# Mutating a minibinder against ferrous iron transport protein A

The target was ferrous iron transport protein A from Desulfonauticus.

Target sequence: MMSPKPLSKFPPGTKVKIVSFCGGCRLRGRMCALGIFPGVEIEVSRSCPLQIKVKDSTLLLGKGAGEKILGIPIEE

Starting binder: NSDDEFFVIARIKRGDDIVYVLLIFNDDEGDEVVEKLVPSKDEIAEVMREAIEKMDEEAARELEEMLRVYAKQQ

Computed backbone of the complex, before any changes:
Amino acid sequence: MMSPKPLSKFPPGTKVKIVSFCGGCRLRGRMCALGIFPGVEIEVSRSCPLQIKVKDSTLLLGKGAGEKILGIPIEE
Amino acid sequence: NSDDEFFVIARIKRGDDIVYVLLIFNDDEGDEVVEKLVPSKDEIAEVMREAIEKMDEEAARELEEMLRVYAKQQ
């Protein structure tokens, strides 16, 4: 199992499983309300600014958020 | 520490409707949180422009770039 790393570190096209959040509980709560929580699969579609896809939804994330959401790459 | 600002622009598909969400918040202590459920791209862009007018140059530059990318994709 690879160590989790920030979403900002994955190239576009990478499928990532969310593992954890570093930082306070506000980021975690806000992301969870949008469907981003541990175990969820997302795809990084853009790296600068960070854009991810989850199911049929798309999120653009600022630099701070992208550095504090951690995941591992998914083999498919 | 207030330099941990988070920006999120989300396009959420709910059946036939598309809901846009804009979040601006701090991690530990939120002085100001902007949470808007807006029905269109134009409305979220206007909210972002108003927010940009009230923030420092670095935060404004980041939001402007995100808005530029968001507008191009819609």

All structures and binding changes described here were computed predictions, not laboratory measurements.

## Contacts around the target's helices

The first candidate combined N26R and E62D. The binder's loop residue Asn26 had grazed target Arg26, and Glu62, in its second helix, had hydrogen-bonded to the backbone of target Lys63. Judged against the starting design, the pair conferred greatly diminished predicted binding. No reliable complex emerged. Facing arginines may have repelled each other, or the shorter aspartate may have fitted poorly.

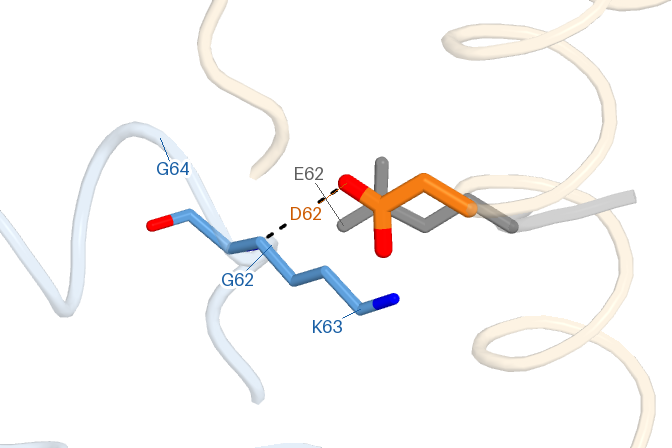
E62D beside target Gly62, Lys63 and Gly64, with the old side chain gray, the new one orange and target residues blue. The close-ups each come from a single predicted structure, whose polar contacts are dashed; a bond that most other predictions lack is treated as absent in the text.

F6L and K13P altered the binder's first strand, where Phe6 had nestled against target Leu27, Gly64, Ala65 and Lys68, and Lys13 against target Asp56. Introduced together, they were about neutral for predicted binding and were not kept. Leu6 reached only Leu27 and Gly64, while Pro13 still met Asp56. A smaller hydrophobic residue seemed tolerable at position 6.

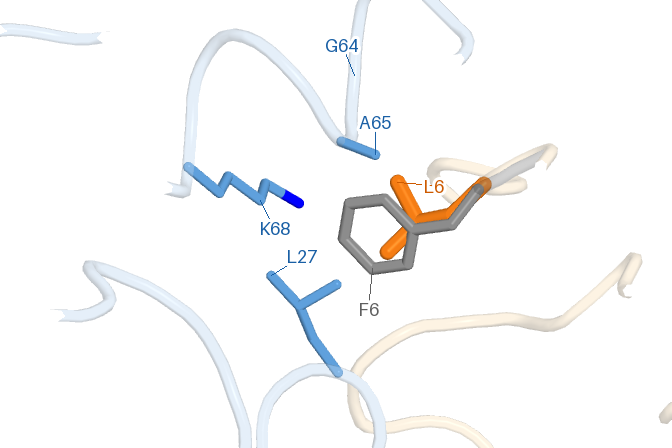
F6L with target Leu27, Gly64, Ala65 and Lys68.

Next came K13N and F25Y, the latter replacing a second-strand ring that lay against target Arg26, Leu27 and Arg30. The predicted outcome was a steep decline. Asn13 kept the contact with target Asp56, but Tyr25 touched only Arg26. Since position 13 had tolerated proline, the likelier cause was a hydroxyl that displaced the ring from its snug site.

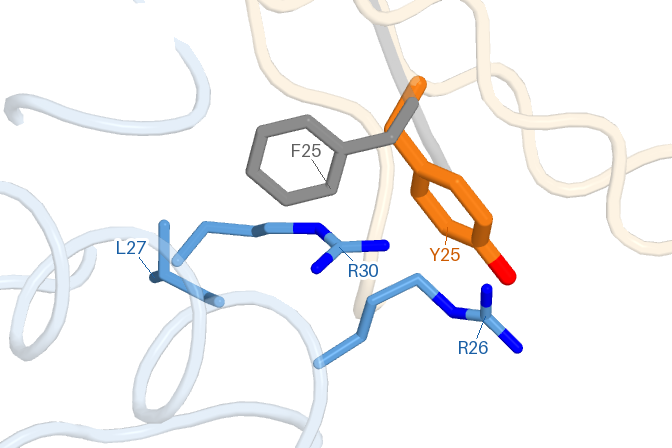
F25Y with target Arg26, Leu27 and Arg30.

## The first strand and nearby positions

In mutant F7D/I12V, binder Phe7 had formed a backbone hydrogen bond with target Gly62, and Ile12 had skimmed target Ser57. Predicted binding was sharply diminished, with no dependable placement of the binder. Aspartate is a poor strand former and may have unsettled the pairing, although the valine's share was unknown.

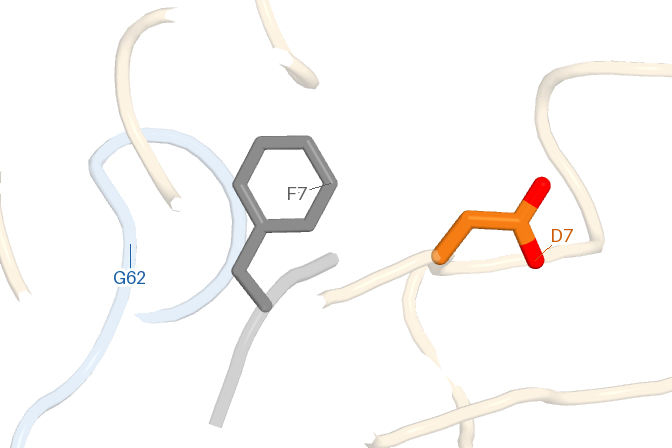
F7D laid onto the earlier design's pose, near target Gly62.

N26S and E62L revisited the binder residues that had brushed target Arg26 and bonded to target Lys63. Against the working design, they conferred much weaker predicted binding. The model could not settle on a complex. Leucine cannot make glutamate's side-chain hydrogen bond, but these positions had again changed together, so either could have been responsible.

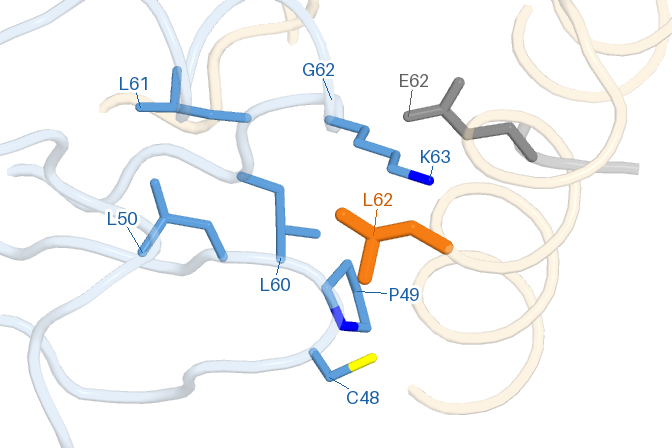
E62L laid onto the earlier design's pose, with target Cys48, Pro49, Leu50 and Leu60 through Lys63.

The next candidate carried V8Y and E29Q. Binder Val8 had rested against target Met31 and Leu61, whereas the loop residue Glu29 had only approached target Arg26. The pair was a major setback for predicted binding, leaving the docking uncertain. Tyrosine was plausibly too large for the hydrophobic space that valine filled.

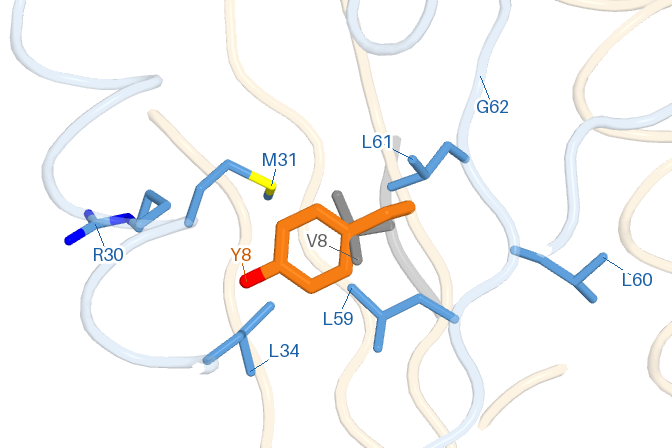
V8Y with target Arg30, Met31, Leu34 and Leu59 through Gly62.

F6L and F25L then replaced both binder rings flanking target Leu27. The outcome for predicted binding was a large decline. Leu6 retained its neighbors this time, but Leu25 lost target Arg26, and binder Leu23 lost target Arg30. Because F6L had been tolerated earlier, position 25 was the probable cause: phenylalanine's flat face may have suited the flanking arginines better.

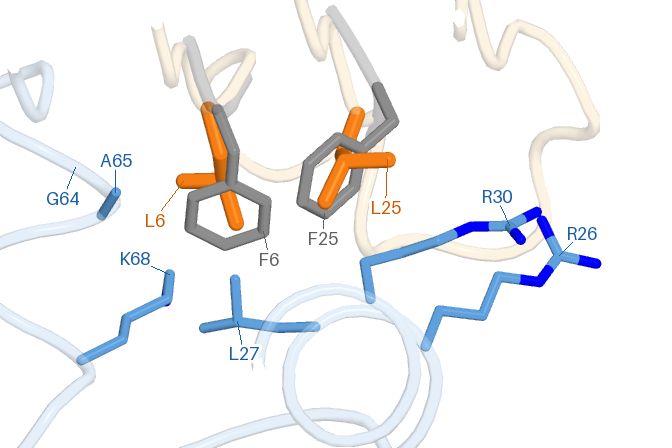
F6L and F25L with target Arg26, Leu27, Arg30, Gly64, Ala65 and Lys68.

Mutant I9S/V33D changed binder Ile9, whose backbone paired with target Leu60, and Val33, a loop residue at the fringe of target Arg30. Modelled binding was greatly diminished, and no trustworthy arrangement was found. Both mutations made a hydrophobic residue polar, which could have weakened the binder's fold.

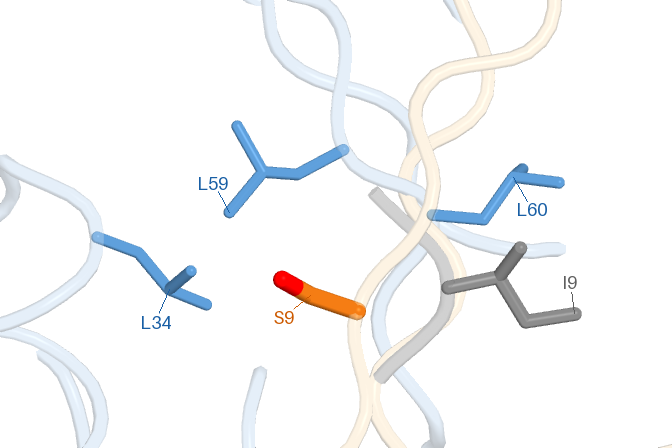
I9S laid onto the earlier design's pose, with target Leu34, Leu59 and Leu60.

E5Q and R11M removed charges from binder Glu5, a loop residue grazing target Gly64, and Arg11, whose backbone paired with target Thr58. Judged against the working design, they conferred far poorer predicted binding. The complex became uncertain, and the old contacts did not explain why.

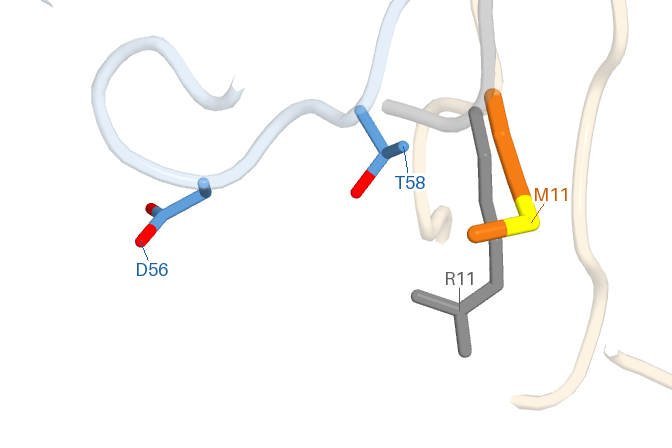
R11M with target Asp56 and Thr58.

F6P removed the binder's ring from the patch around target Leu27, while G30E changed a loop glycine lying loosely by target Arg26. Together they were a severe setback for predicted binding, yielding no convincing complex. Proline may have distorted the strand, or the loop may have needed glycine's flexibility.

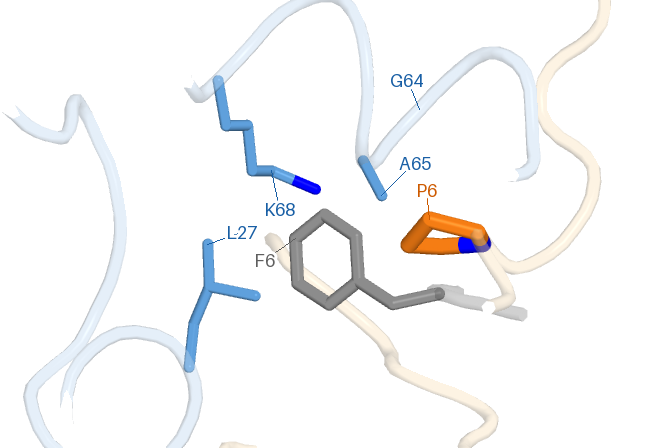
F6P with target Leu27, Gly64, Ala65 and Lys68.

I9V and R11E followed, at the binder positions paired with target Leu60 and Thr58. The predicted outcome was an improvement, and this candidate became the working design. Both backbone bonds persisted, and binder Ile12 gained contact with target Leu34, although binder Tyr70 left Leu60. Valine suits strands, and glutamate may have complemented a target rich in basic residues, but neither could be credited alone.

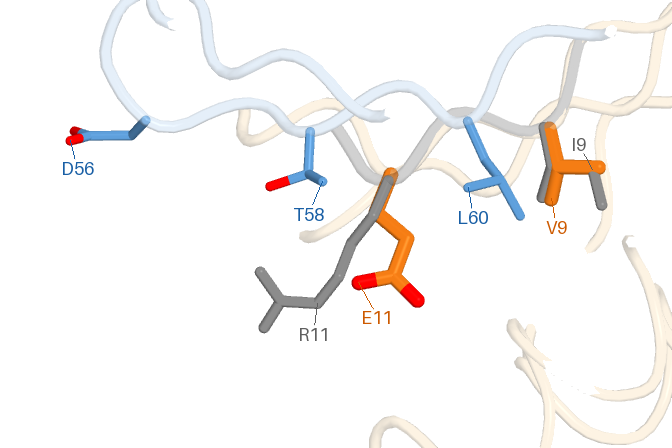
I9V and R11E with target Asp56, Thr58 and Leu60.

Mutant F7I/G30E changed the binder residues that paired with target Gly62 and skirted target Arg26. Predicted binding was strongly diminished, and the binder could not be placed reliably. G30E had now appeared in two such candidates, suggesting that the loop glycine mattered.

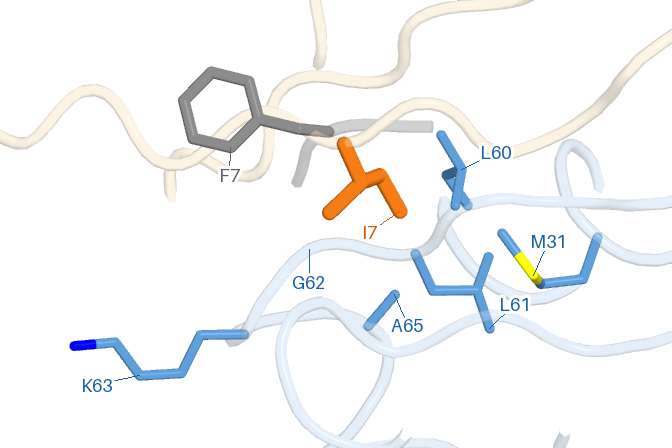
F7I with target Met31, Leu60 through Lys63, and Ala65.

## The strand ends and the loop facing the target's Gly24

The next mutations were F6K and D27E. Binder Phe6 had covered the patch between target Leu27 and Lys68, and Asp27 had hydrogen-bonded to the backbone of target Gly24 and Leu27. Against the working design, the pair conferred markedly diminished predicted binding. Lys6 lost Leu27 and sat near Lys68, while Glu27 kept only its bond to Gly24. Lost hydrophobic contact and charge repulsion at position 6 offered a likely explanation.

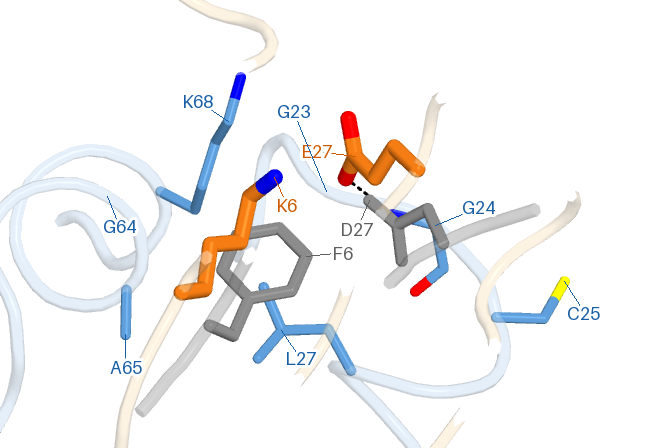
F6K and D27E with target Gly23, Gly24, Cys25, Leu27, Gly64, Ala65 and Lys68.

D3Y changed a binder loop residue with no lasting target contact, and I12R replaced the side chain resting on target Leu34. They were a setback for predicted binding. Tyr3 stayed unengaged. Arg12 left Leu34, bonded to the backbone of target Ala33 and leaned on target Ser57, while binder Lys13 shifted its hydrogen bond from Ser57 to target Asp56. The polar contacts apparently did not make up for losing isoleucine.

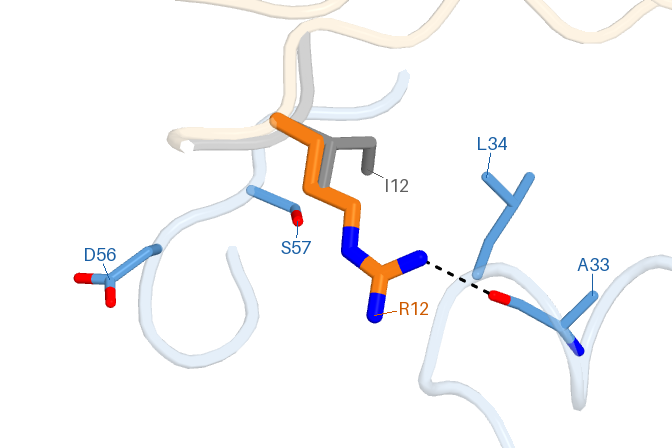
I12R with target Ala33, Leu34, Asp56 and Ser57.

Another candidate joined F7Y and D28N. Binder Phe7 had paired with target Gly62, and the loop residue Asp28 had made a backbone hydrogen bond to target Arg26. The predicted outcome was a pronounced decline. Tyr7 preserved the pairing, but Asn28 merely brushed Arg26. Losing an acid beside that arginine may have hurt, though the added hydroxyl could not be cleared.

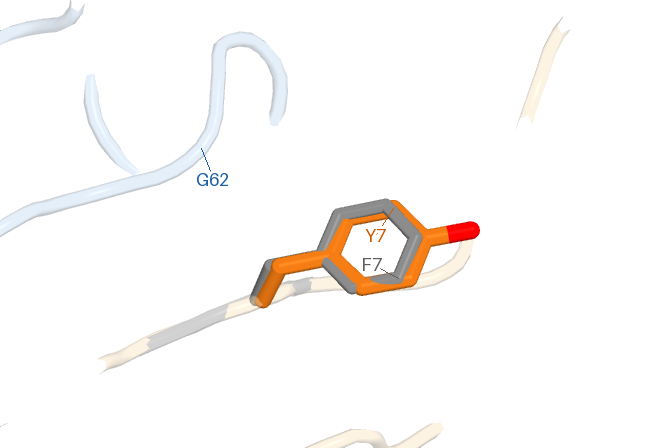
F7Y beside target Gly62.

Mutant V8A/E62D shortened binder Val8, which touched target Leu61, and Glu62, which bonded to target Lys63. Expected binding was heavily diminished. Asp62 kept its bond, whereas Ala8 made only glancing contacts with target Met31, Leu60 and Leu61, and binder Ile12 lost target Leu34. Alanine probably underfilled the space that tyrosine had seemed to crowd.

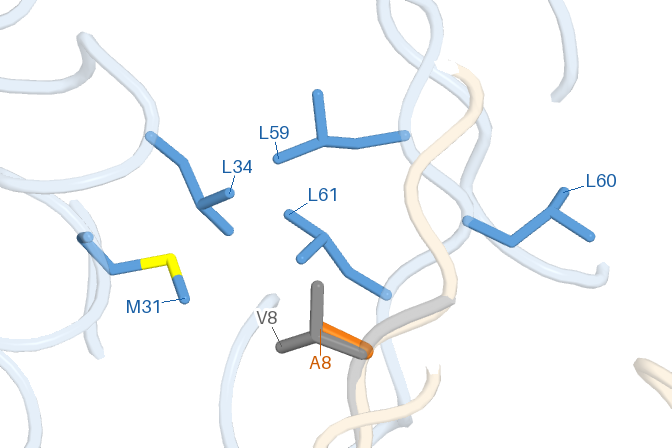
V8A with target Met31, Leu34, Leu59, Leu60 and Leu61.

D3Y and F7I were then combined, at the binder's unengaged position 3 and the residue paired with target Gly62. Judged against the working design, they conferred improved predicted binding and were carried forward. Tyr3 still made no lasting contact, Ile7 kept the pairing, and binder Glu62 settled against target Lys63. Isoleucine's preference for strands may have helped, but the contacts did not clearly explain the gain. The result did strengthen the case against G30E, F7I's earlier partner.

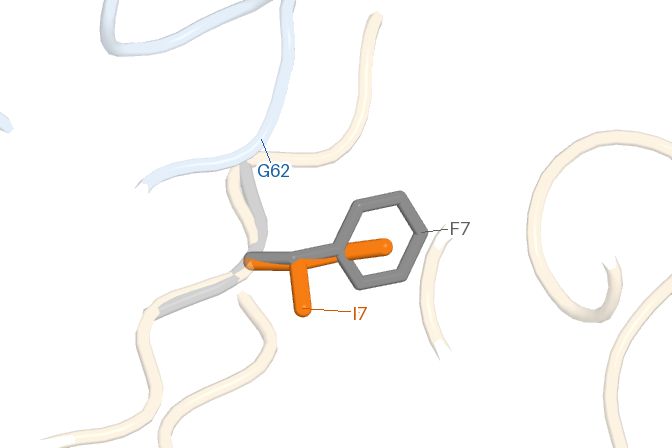
F7I beside target Gly62.

D27E and D56P altered two binder loops. Asp27 had by now bonded to the backbone of target Gly24, Arg26 and Leu27, while binder Asp56 had no persistent partner. The pair was an improvement for predicted binding and entered the working design. Glu27 added a backbone bond to target Cys25 and lay against Arg26, and binder Glu5 formed a salt bridge with target Lys68. The longer acid may have better capped the start of the target's helix, a reach it had not achieved alongside F6K. Pro56 remained unengaged but might have stiffened its loop.

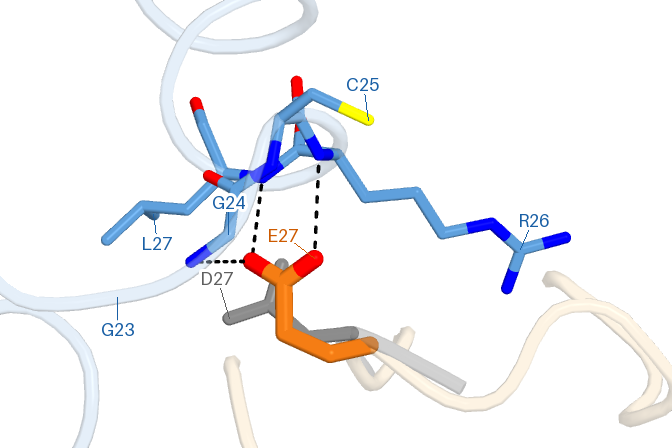
D27E with target Gly23 through Leu27.

I12R was next paired with E32P, replacing the binder's isoleucine against target Leu34 and a loop glutamate without a regular target contact. The predicted outcome was a large decline. Arg12 touched Leu34 and bonded to the backbone of target Ala33, and Pro32 grazed target Arg30. Binder Leu23 lost Leu34, and Lys13 again lost its bond to target Ser57. Arginine seemed to disturb this end of the strand in both candidates, and proline may have added strain.

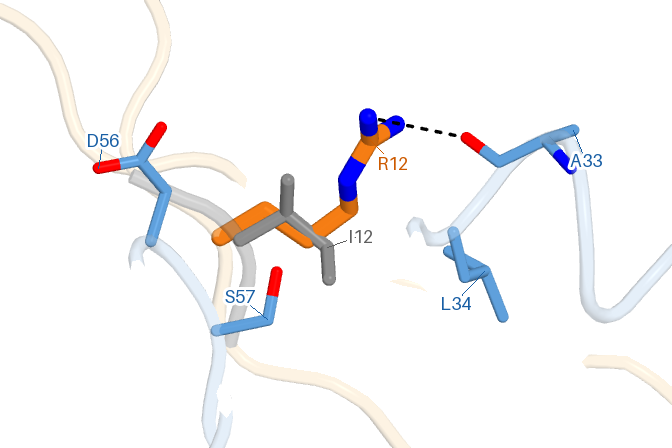
I12R with target Ala33, Leu34, Asp56 and Ser57.

## The whole interface

The best design carried D3Y, F7I, I9V, R11E, D27E and D56P. It had a confidently modelled interface and was predicted to bind far better than the starting design.

Final binder: NSYDEFIVVAEIKRGDDIVYVLLIFNEDEGDEVVEKLVPSKDEIAEVMREAIEKMPEEAARELEEMLRVYAKQQ

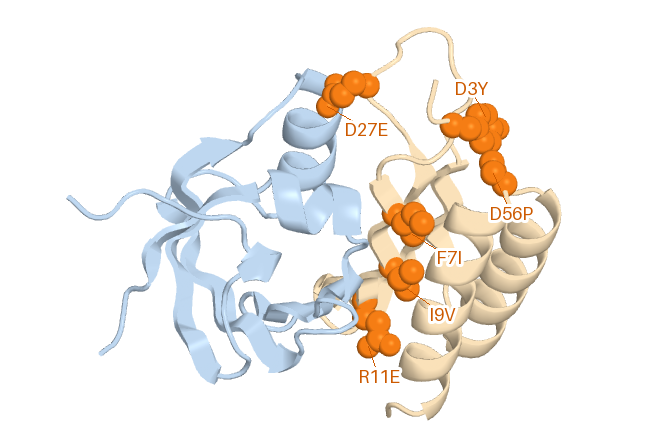
The final complex, with the target pale blue, the binder pale orange and side chains that differ from the start as orange spheres.

The predictions favored a binder strand paired through positions 7, 9 and 11 with target Gly62, Leu60 and Thr58, best realized with isoleucine, valine and glutamate. Around it they favored hydrophobic side chains of the right size: phenylalanine or leucine at 6 against target Leu27, valine at 8 against Leu61, isoleucine at 12 against Leu34, and phenylalanine at 25 between Arg26 and Arg30. Binder Met66, Val69 and Tyr70 covered the surface around target Pro49 and Leu60 but were never varied.

At the rim, the favored design offered acids: Glu27 to the backbone of target Gly24 through Leu27, Asp28 near Arg26, Glu35 to Arg30, Glu5 to Lys68 and Glu62 to the backbone of Lys63. The predictions argued against positive charge at binder positions 6 and 12, resizing Val8, replacing Phe25 or Gly30, and strand-weakening residues at 6, 7 and 9. Because every mutation was tested with a partner, these preferences remained inferences.